Scientist: The target is Cmr5 from Myxococcota, a protein associated with the CRISPR type III-B/RAMP module, or possibly one domain of it. Its site is a largely helical surface rich in basic and polar side chains.

Target sequence: MTRTEISRRLRPHRRVLVVAAEAALDRAYANGDDTQPPSKTQFSRLVNLCGEATCAEELENYLRYQAGRSAKGGRDDWRMGFVDIIVKAINEALEKEIDLGELGREDQDLARVEAWRLYATYLARAYTYRDAVAKSSRWGGRHAR

Starting 93-residue minibinder: GKFSKETYINAKKILKDKSLTADEIAQEAIETFAHSSDEDIRDTVENLKAVQKDEEKDAEDYAEELGKIAKYAAKEDPKIAKLVNEIADKILQ

The predicted pose of the binder on its target:
């Protein structure tokens, strides 16, 4: 299947992916420091990687690599707890809510990647709002920026 | 410093050119730092490229990444770090 055909195949599942992304961020912000999201740019980087990947395992590998770098110092953008939350949320959606059984294996892999791309886009949007709210709350709503 | 003379020249050229858009400033920075020997700077260049492709970006996204390049450069070349921070300030104008 082409990328356009795969994107069209996932159109009925966009709501599930939005809900998964929103819930993952709510869970991340409700927990401790190890579950806080990265900077906005990191979601852009994930979306770009989804455009190049051929299987979801490449995306999980990237995220866990970045979390390992962040834990070792020098970078703190991808926290292990956050990665665990967002990976679990989309894998549950893909396992329980999105049936790809009519597709051949290669097309299933590409459809899972496209689901990740949509999900990462929705994470970035959900993050933008929540980060603004969190920053406003820390500053007592007195609007230092 | 640890950075080439061309790096200084390019950074100063970016600062002097009042006609550059945020996207053009970012592109010049990408080209200037793409081949840095510092792994963290190279990774941050990849972040700038990701921002370029993001249809929902703003100038603050670029400025944040430029600030990281300045932070990493400061370990070996405070003059480059200062120029890159000035570029980050310019992109927000």
């Amino acid at each position: 299947m082409t990328r356009t055909e795969i994107s069209r195949r996932l159109r009925p599942h966009r709501r599930v992916l939005v809900v998964a992304a929103e819930a993952a961020l709510d869970r991340a912000y409700a927990n401790g420091d190890d579950t806080q999201p990265p900077s906005k740019t990191q979601f852009s980087r994930l979306v770009n990687l989804c455009g190049e990947a051929t299987c979801a395992e490449e995306l999980e590998n990237y995220l866990r690599y970045q979390a390992g770098r962040s834990a070792k110092g020098g970078r703190d953008d991808w926290r292990m707890g956050f990665v665990d939350i967002i990976v679990k949320a989309i894998n549950e959606a893909l396992e329980k809510e999105i049936d790809l059984g009519e597709l051949g294996r290669e097309d299933q892999d590409l459809a899972r990647v496209e689901a990740w791309r949509l999900y990462a886009t929705y994470l970035a949007r959900a993050y933008t709002y929540r980060d603004a709210v969190a920053k406003s709350s820390r500053w007592g709503g007195r609007h230092a920026r | 410093g640890k950075f080439s003379k061309e790096t200084y020249i390019n950074a100063k050229k970016i600062l002097k050119d009042k006609s550059l858009t945020a996207d053009e400033i970012a592109q010049e920075a990408i080209e200037t730092f793409a081949h840095s020997s510092d792994e963290d700077i190279r990774d941050t260049v990849e972040n700038l490229k990701a921002v370029q492709k993001d249809e929902e970006k703003d100038a603050e996204d670029y400025a944040e990444e430029l600030g990281k390049i300045a932070k990493y450069a400061a370990k070996e070349d405070p003059k480059i770090a200062k120029l890159v921070n000035e570029i980050a300030d310019k992109i927000l104008q």

Colleague: All structures and binding changes here are computational predictions, not observations. Binder helices 3 and 4 and the loop between them face target Lys40, Thr41, Arg45, Arg69, Arg125 and their neighbours. Each trial is compared with the parent, the best design so far.

Scientist: What is expected from p.Asn47Ser, p.Ala50Leu and p.Asp61Gln together?

Colleague: Binding is likely much impaired, with no reliable pose. In the parent, helix 3 Asn47 hydrogen-bonds to target Arg45 and Ala50 rests against target Ser44 and Arg45, while helix 4 Asp61 pairs with target Lys40. Shorter reach, crowding or lost charge could each contribute.

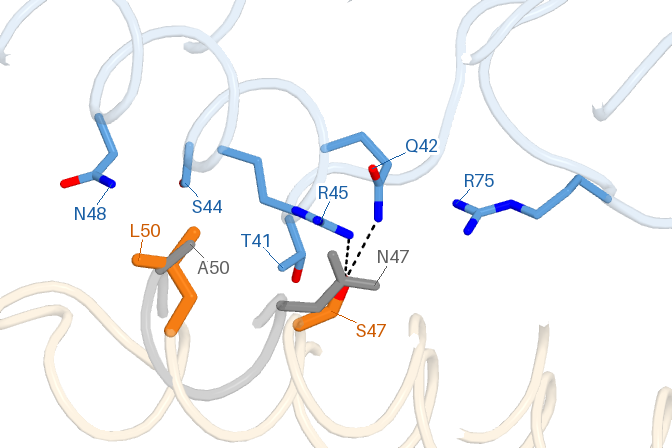
Binder p.Asn47Ser and p.Ala50Leu near target Thr41, Ser44 and Arg45, with old side chains gray, new ones orange and target residues blue. Throughout, dashed lines are the polar contacts of just the one model drawn; the text follows the consensus of the predictions, so the two can differ.

Scientist: Would ordering p.Lys68Ala give me a better binder?

Colleague: No, a worse one is predicted. Lys68 on helix 4 forms a salt bridge with target Asp77, whereas alanine only grazes target Arg75. New contacts, binder Glu65 with Arg75 and binder Asp43 with target Arg69, apparently fail to compensate.

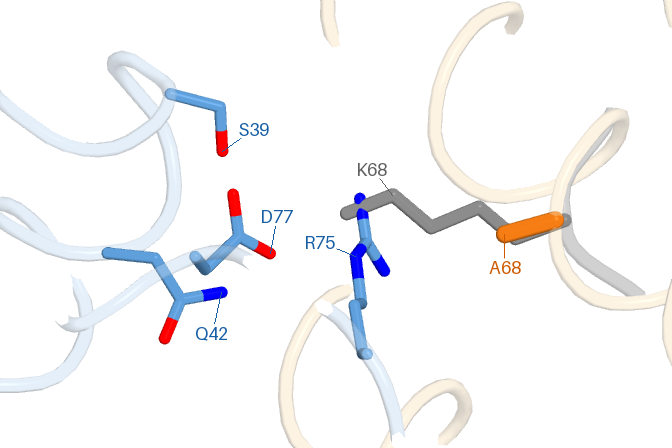
Binder p.Lys68Ala near target Arg75 and Asp77.

Scientist: What does p.Asp61Leu do?

Colleague: Decline, as modelled. Leucine cannot keep the salt bridge to target Lys40 and only brushes target Thr41. Binder Glu56 also loses its bonds to target Lys40 and Arg125, suggesting that Asp61 helps seat the neighbouring loop.

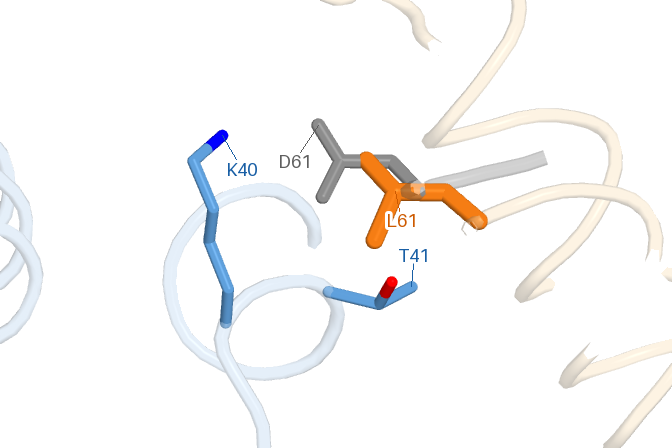
Binder p.Asp61Leu near target Lys40 and Thr41.

Scientist: How should p.Asn47Asp, p.Val51Ala and p.Glu56Leu compare with the parent?

Colleague: Likely far weaker, without a dependable pose. Binder Asn47 and Val51 lie against target Thr41, and loop residue Glu56 pairs with target Arg125. Packing and charge change together, so no single replacement can be blamed.

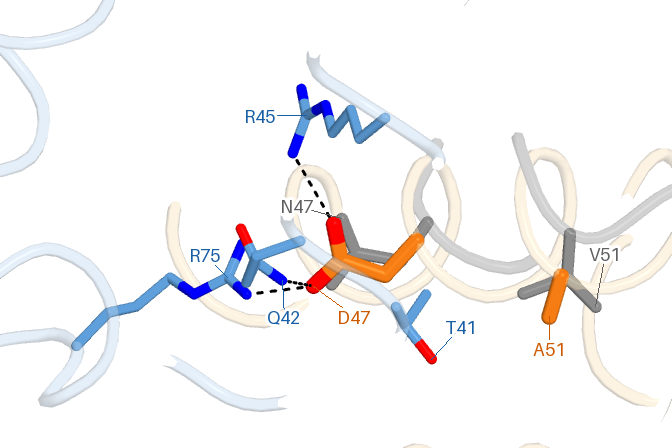
Binder p.Asn47Asp and p.Val51Ala near target Thr41, Arg45 and Arg75.

Scientist: Is p.Asp43Ser worth ordering?

Colleague: No, it is predicted to bind worse. Asp43 on helix 3 forms salt bridges with target Arg45, Arg69 and Arg75. Neutral serine scarcely reaches Arg45, probably leaving that positive cluster poorly matched.

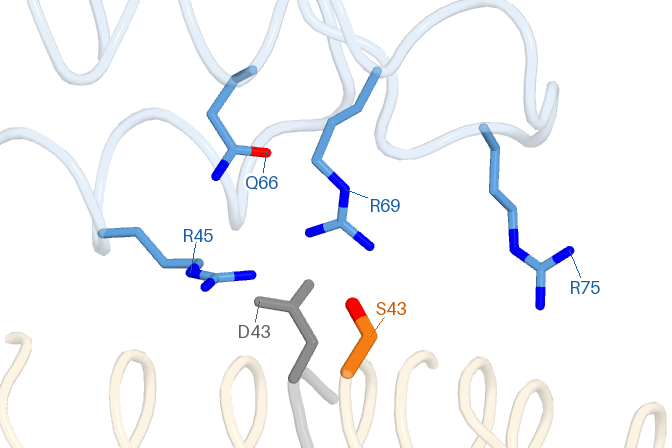
Binder p.Asp43Ser near target Arg45, Arg69 and Arg75.

Scientist: Your short verdict on p.Asp40Gln, p.Lys57Glu and p.Lys68Thr?

Colleague: A steep predicted decline, with no trustworthy pose. Neutral side chains replace the partners of target Arg69 and Asp77, while loop position 57, only marginally in contact with target Lys40, reverses charge. The lost salt bridges are plausible causes.

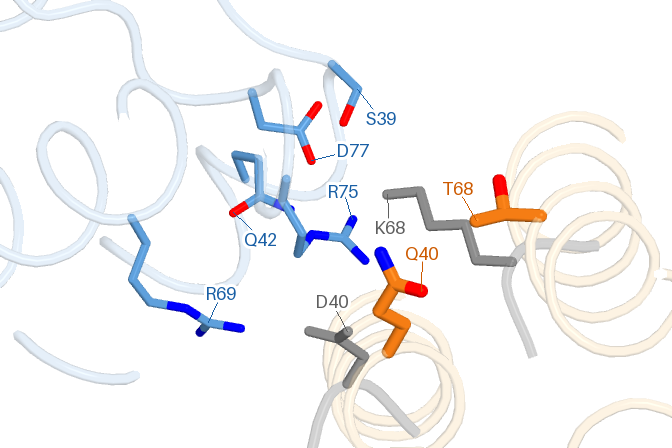
Binder p.Lys68Thr and p.Asp40Gln near target Arg69, Arg75 and Asp77.

Scientist: What is the expected outcome of p.Glu56Met?

Colleague: Likely severe impairment, and the binder finds no settled position. Glu56 makes a backbone hydrogen bond with target Lys40 and both packs against and pairs with target Arg125. Methionine offers similar length without charge, so the carboxylate seems important.

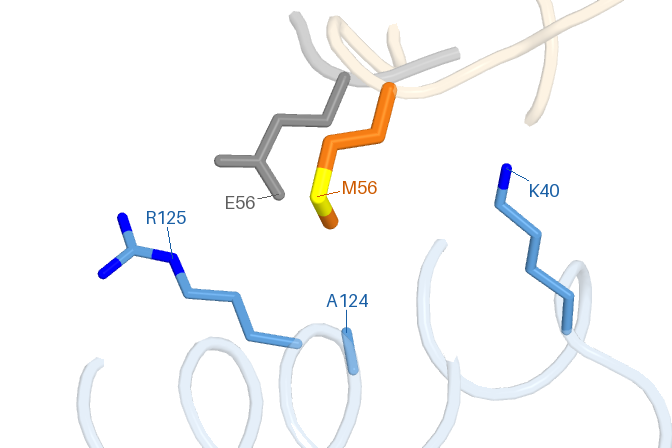
Binder p.Glu56Met near target Lys40 and Arg125.

Scientist: Would p.Ala50Ser give me a better binder?

Colleague: Yes, by prediction. Alanine rests against target Ser44 and Arg45. Serine keeps the Arg45 contact, and packs against and hydrogen-bonds to target Asn48. A hydroxyl with little added bulk seems to suit this polar spot. This becomes the parent.

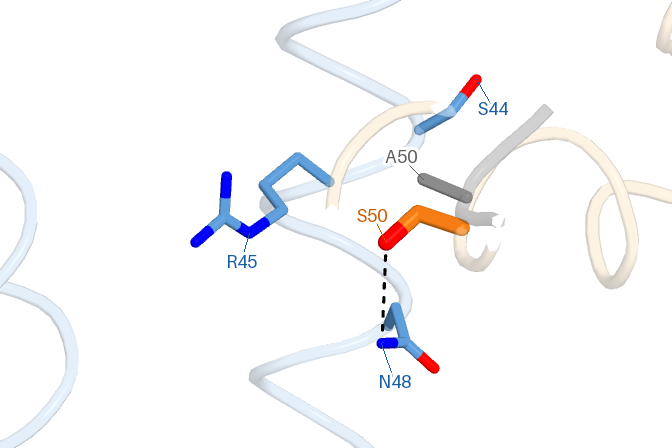
Binder p.Ala50Ser near target Ser44, Arg45 and Asn48.

Scientist: Briefly, what follows from p.Asp40Ser, p.Glu56Gln and p.Asp61Ile?

Colleague: A large computed decline, with the pose uncertain. These acids pair with target Arg69, Arg125 and Lys40 respectively. Neutralizing them all probably removes attraction across the site.

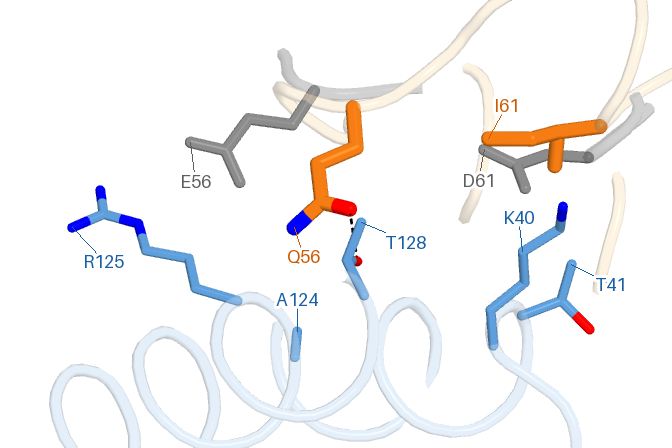
Binder p.Glu56Gln and p.Asp61Ile near target Lys40, Thr41 and Arg125.

Scientist: How should p.Thr44Ile, p.Glu46Leu and p.Asn47Asp compare?

Colleague: Binding is likely improved. On helix 3, Asp47 trades asparagine's hydrogen bond to target Arg45 for salt bridges with target Arg45 and Arg75 and a hydrogen bond to target Gln42. Leu46 packs against Arg45, which glutamate hardly reached. Ile44 grazes Arg75, where threonine had no steady contact.

Arginine offers both a charged tip and a nonpolar stem, which may explain the gain, though no replacement is isolated. The earlier decline involving Asp47 came with different companions. All three carry forward into the new parent.

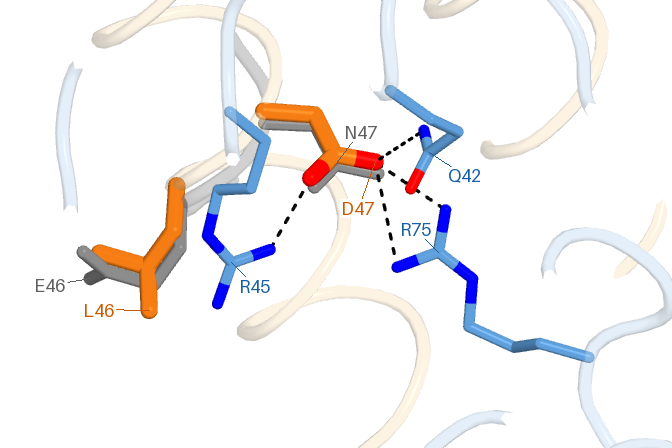
Binder p.Asn47Asp and p.Glu46Leu near target Gln42, Arg45 and Arg75.

Scientist: Should I order p.Leu46Phe, p.Asp47Trp and p.Lys53Arg together?

Colleague: No, far worse binding is predicted, with no convincing pose. Aromatic rings replace the leucine and acid beside target Arg45, and arginine replaces the lysine hydrogen-bonded to target Asn48. Crowding and lost charge are both possible causes.

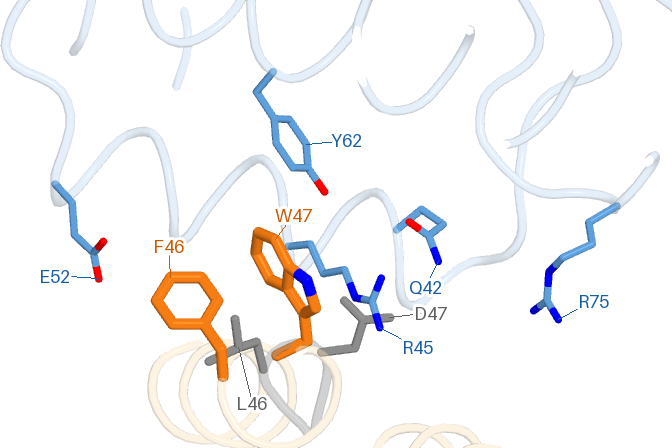
Binder p.Asp47Trp and p.Leu46Phe near target Gln42, Arg45 and Arg75.

Scientist: p.Asp61Asn, p.Glu65Arg and p.Lys68Asn?

Colleague: Decline, predicted to be large, and the placement is unreliable. These helix 4 residues engage target Lys40, Thr41 and Asp77 respectively. The replacements remove charge pairs and bring arginine to an already basic site, which may combine to unseat the helix.

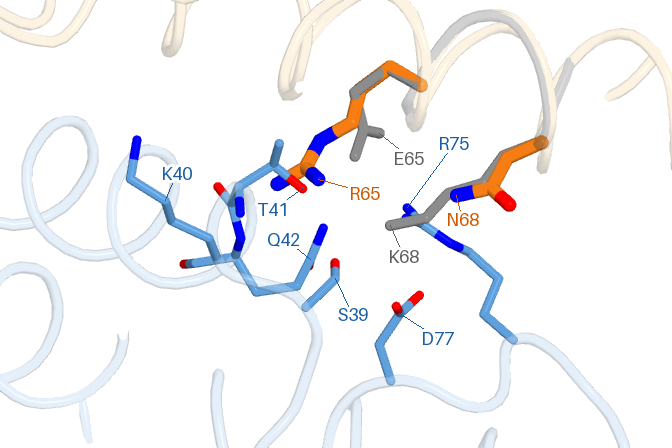
Binder p.Glu65Arg and p.Lys68Asn, overlaid on the parent's pose, near target Thr41, Arg75 and Asp77.

Scientist: What do you expect of p.Ser50Pro, p.Asp54Ser and p.Lys68Asn?

Colleague: Likely much weaker binding, without a credible pose. In the parent, Ser50, loop residue Asp54 and Lys68 hydrogen-bond to target Asn48, Ser44 and Ser39 respectively, and Lys68 pairs with target Asp77. Proline may also distort helix 3, but the effects cannot be separated.

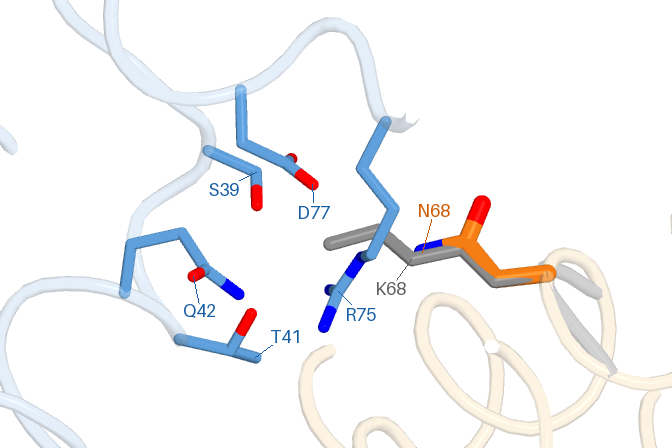
Binder p.Lys68Asn, overlaid on the parent's pose, near target Ser39, Arg75 and Asp77.

Scientist: Would ordering p.Pro78Lys get me a better binder?

Colleague: No, a roughly equivalent one is predicted. Neither side chain at this helix 5 position makes steady contact with the target. The parent keeps its proline.

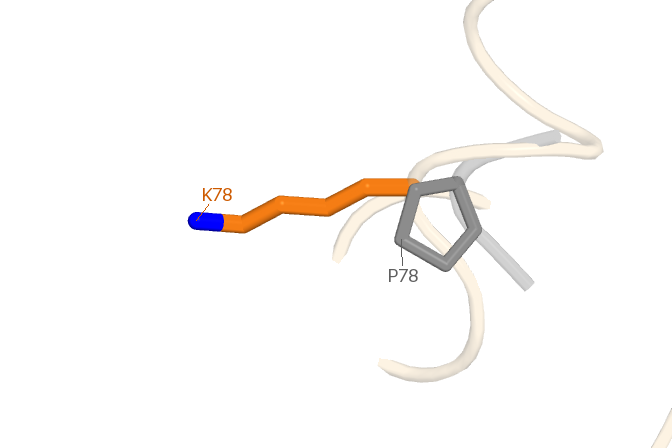
Binder p.Pro78Lys, with no target residue close enough to draw.

Scientist: Your short verdict on p.Glu64Lys?

Colleague: A sharp modelled decline, with no clear pose. Glu64 on helix 4 merely packs against target Ser39, which doesn't explain so large an effect. Repulsion between lysine and the basic site is one possibility.

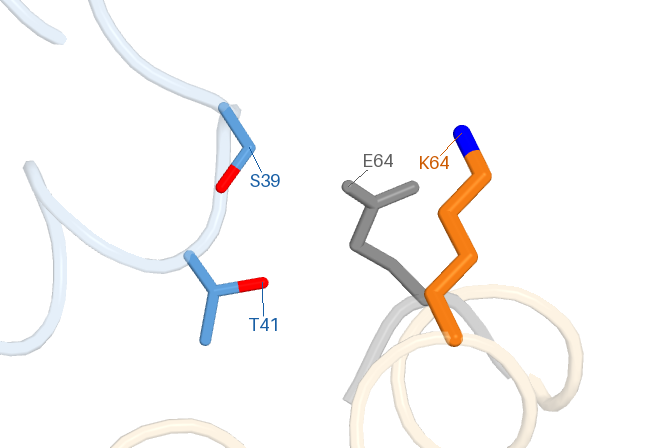
Binder p.Glu64Lys near target Ser39 and Thr41.

Scientist: How should p.Glu56Trp compare with the parent?

Colleague: Likely far weaker. The backbone hydrogen bond with target Lys40 survives, but the packing and salt bridge with target Arg125 go. Binder Ser50 and Lys53 also lose contacts with target Asn48. As with methionine, a nonpolar side chain seems a poor substitute for the acid.

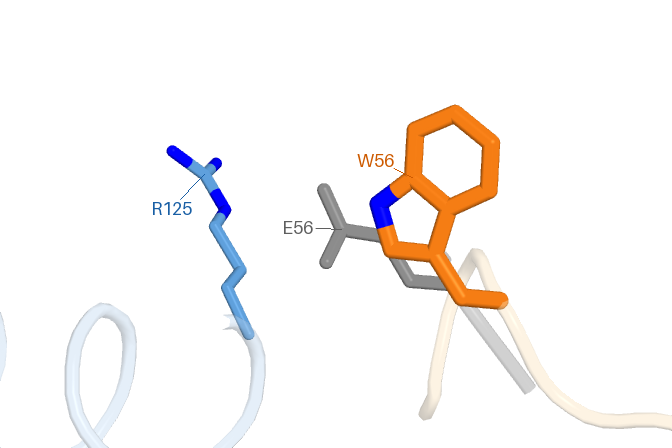
Binder p.Glu56Trp near target Arg125.

Scientist: Is p.Glu65Phe worth ordering?

Colleague: No, it is predicted to be much worse, with the pose in doubt. Glu65 packs against and hydrogen-bonds to target Thr41. Phenylalanine cannot make that bond and may crowd this polar patch.

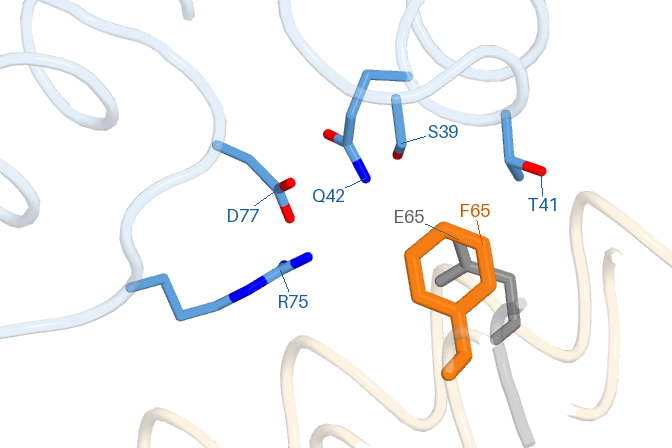
Binder p.Glu65Phe near target Thr41, Gln42 and Arg75.

Scientist: What does p.Ser50Glu do?

Colleague: Decline, a large one by prediction, with no secure pose. Serine nestles against target Arg45 and Asn48. Glutamate probably needs too much room despite its complementary charge, which also fits the declines in trials containing leucine or proline here.

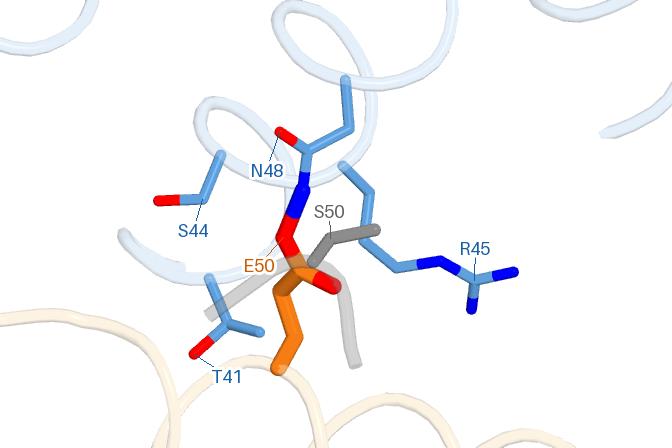
Binder p.Ser50Glu near target Ser44, Arg45 and Asn48.

Scientist: Which design is best overall?

Colleague: The one carrying p.Thr44Ile, p.Glu46Leu, p.Asn47Asp and p.Ala50Ser. It is predicted to bind far better than the start, with a confidently modelled interface.

Final sequence: GKFSKETYINAKKILKDKSLTADEIAQEAIETFAHSSDEDIRDIVLDLKSVQKDEEKDAEDYAEELGKIAKYAAKEDPKIAKLVNEIADKILQ

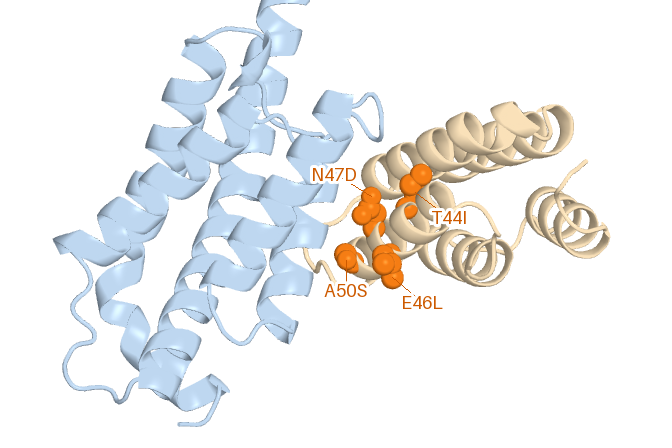
The final complex, with the target pale blue, the binder pale orange and side chains that differ from the start as orange spheres.

Scientist: What does this target want from a binder?

Colleague: The predictions favor acids facing its basic residues: binder Asp43 at the Arg45, Arg69 and Arg75 cluster, Glu56 at Arg125, and Asp61 at Lys40. Binder Asp40 and Asp47 also pair with that cluster, and Leu46 packs against Arg45, though these are only changed in combinations.

They also favor a small hydrogen-bonding residue at binder position 50 for target Asn48, glutamates at 64 and 65 beside target Ser39 and Thr41, and lysine at 68 for target Asp77. They disfavor neutralizing the paired charges, a positive charge at 64, and bulky replacements at 50, 56 or 65.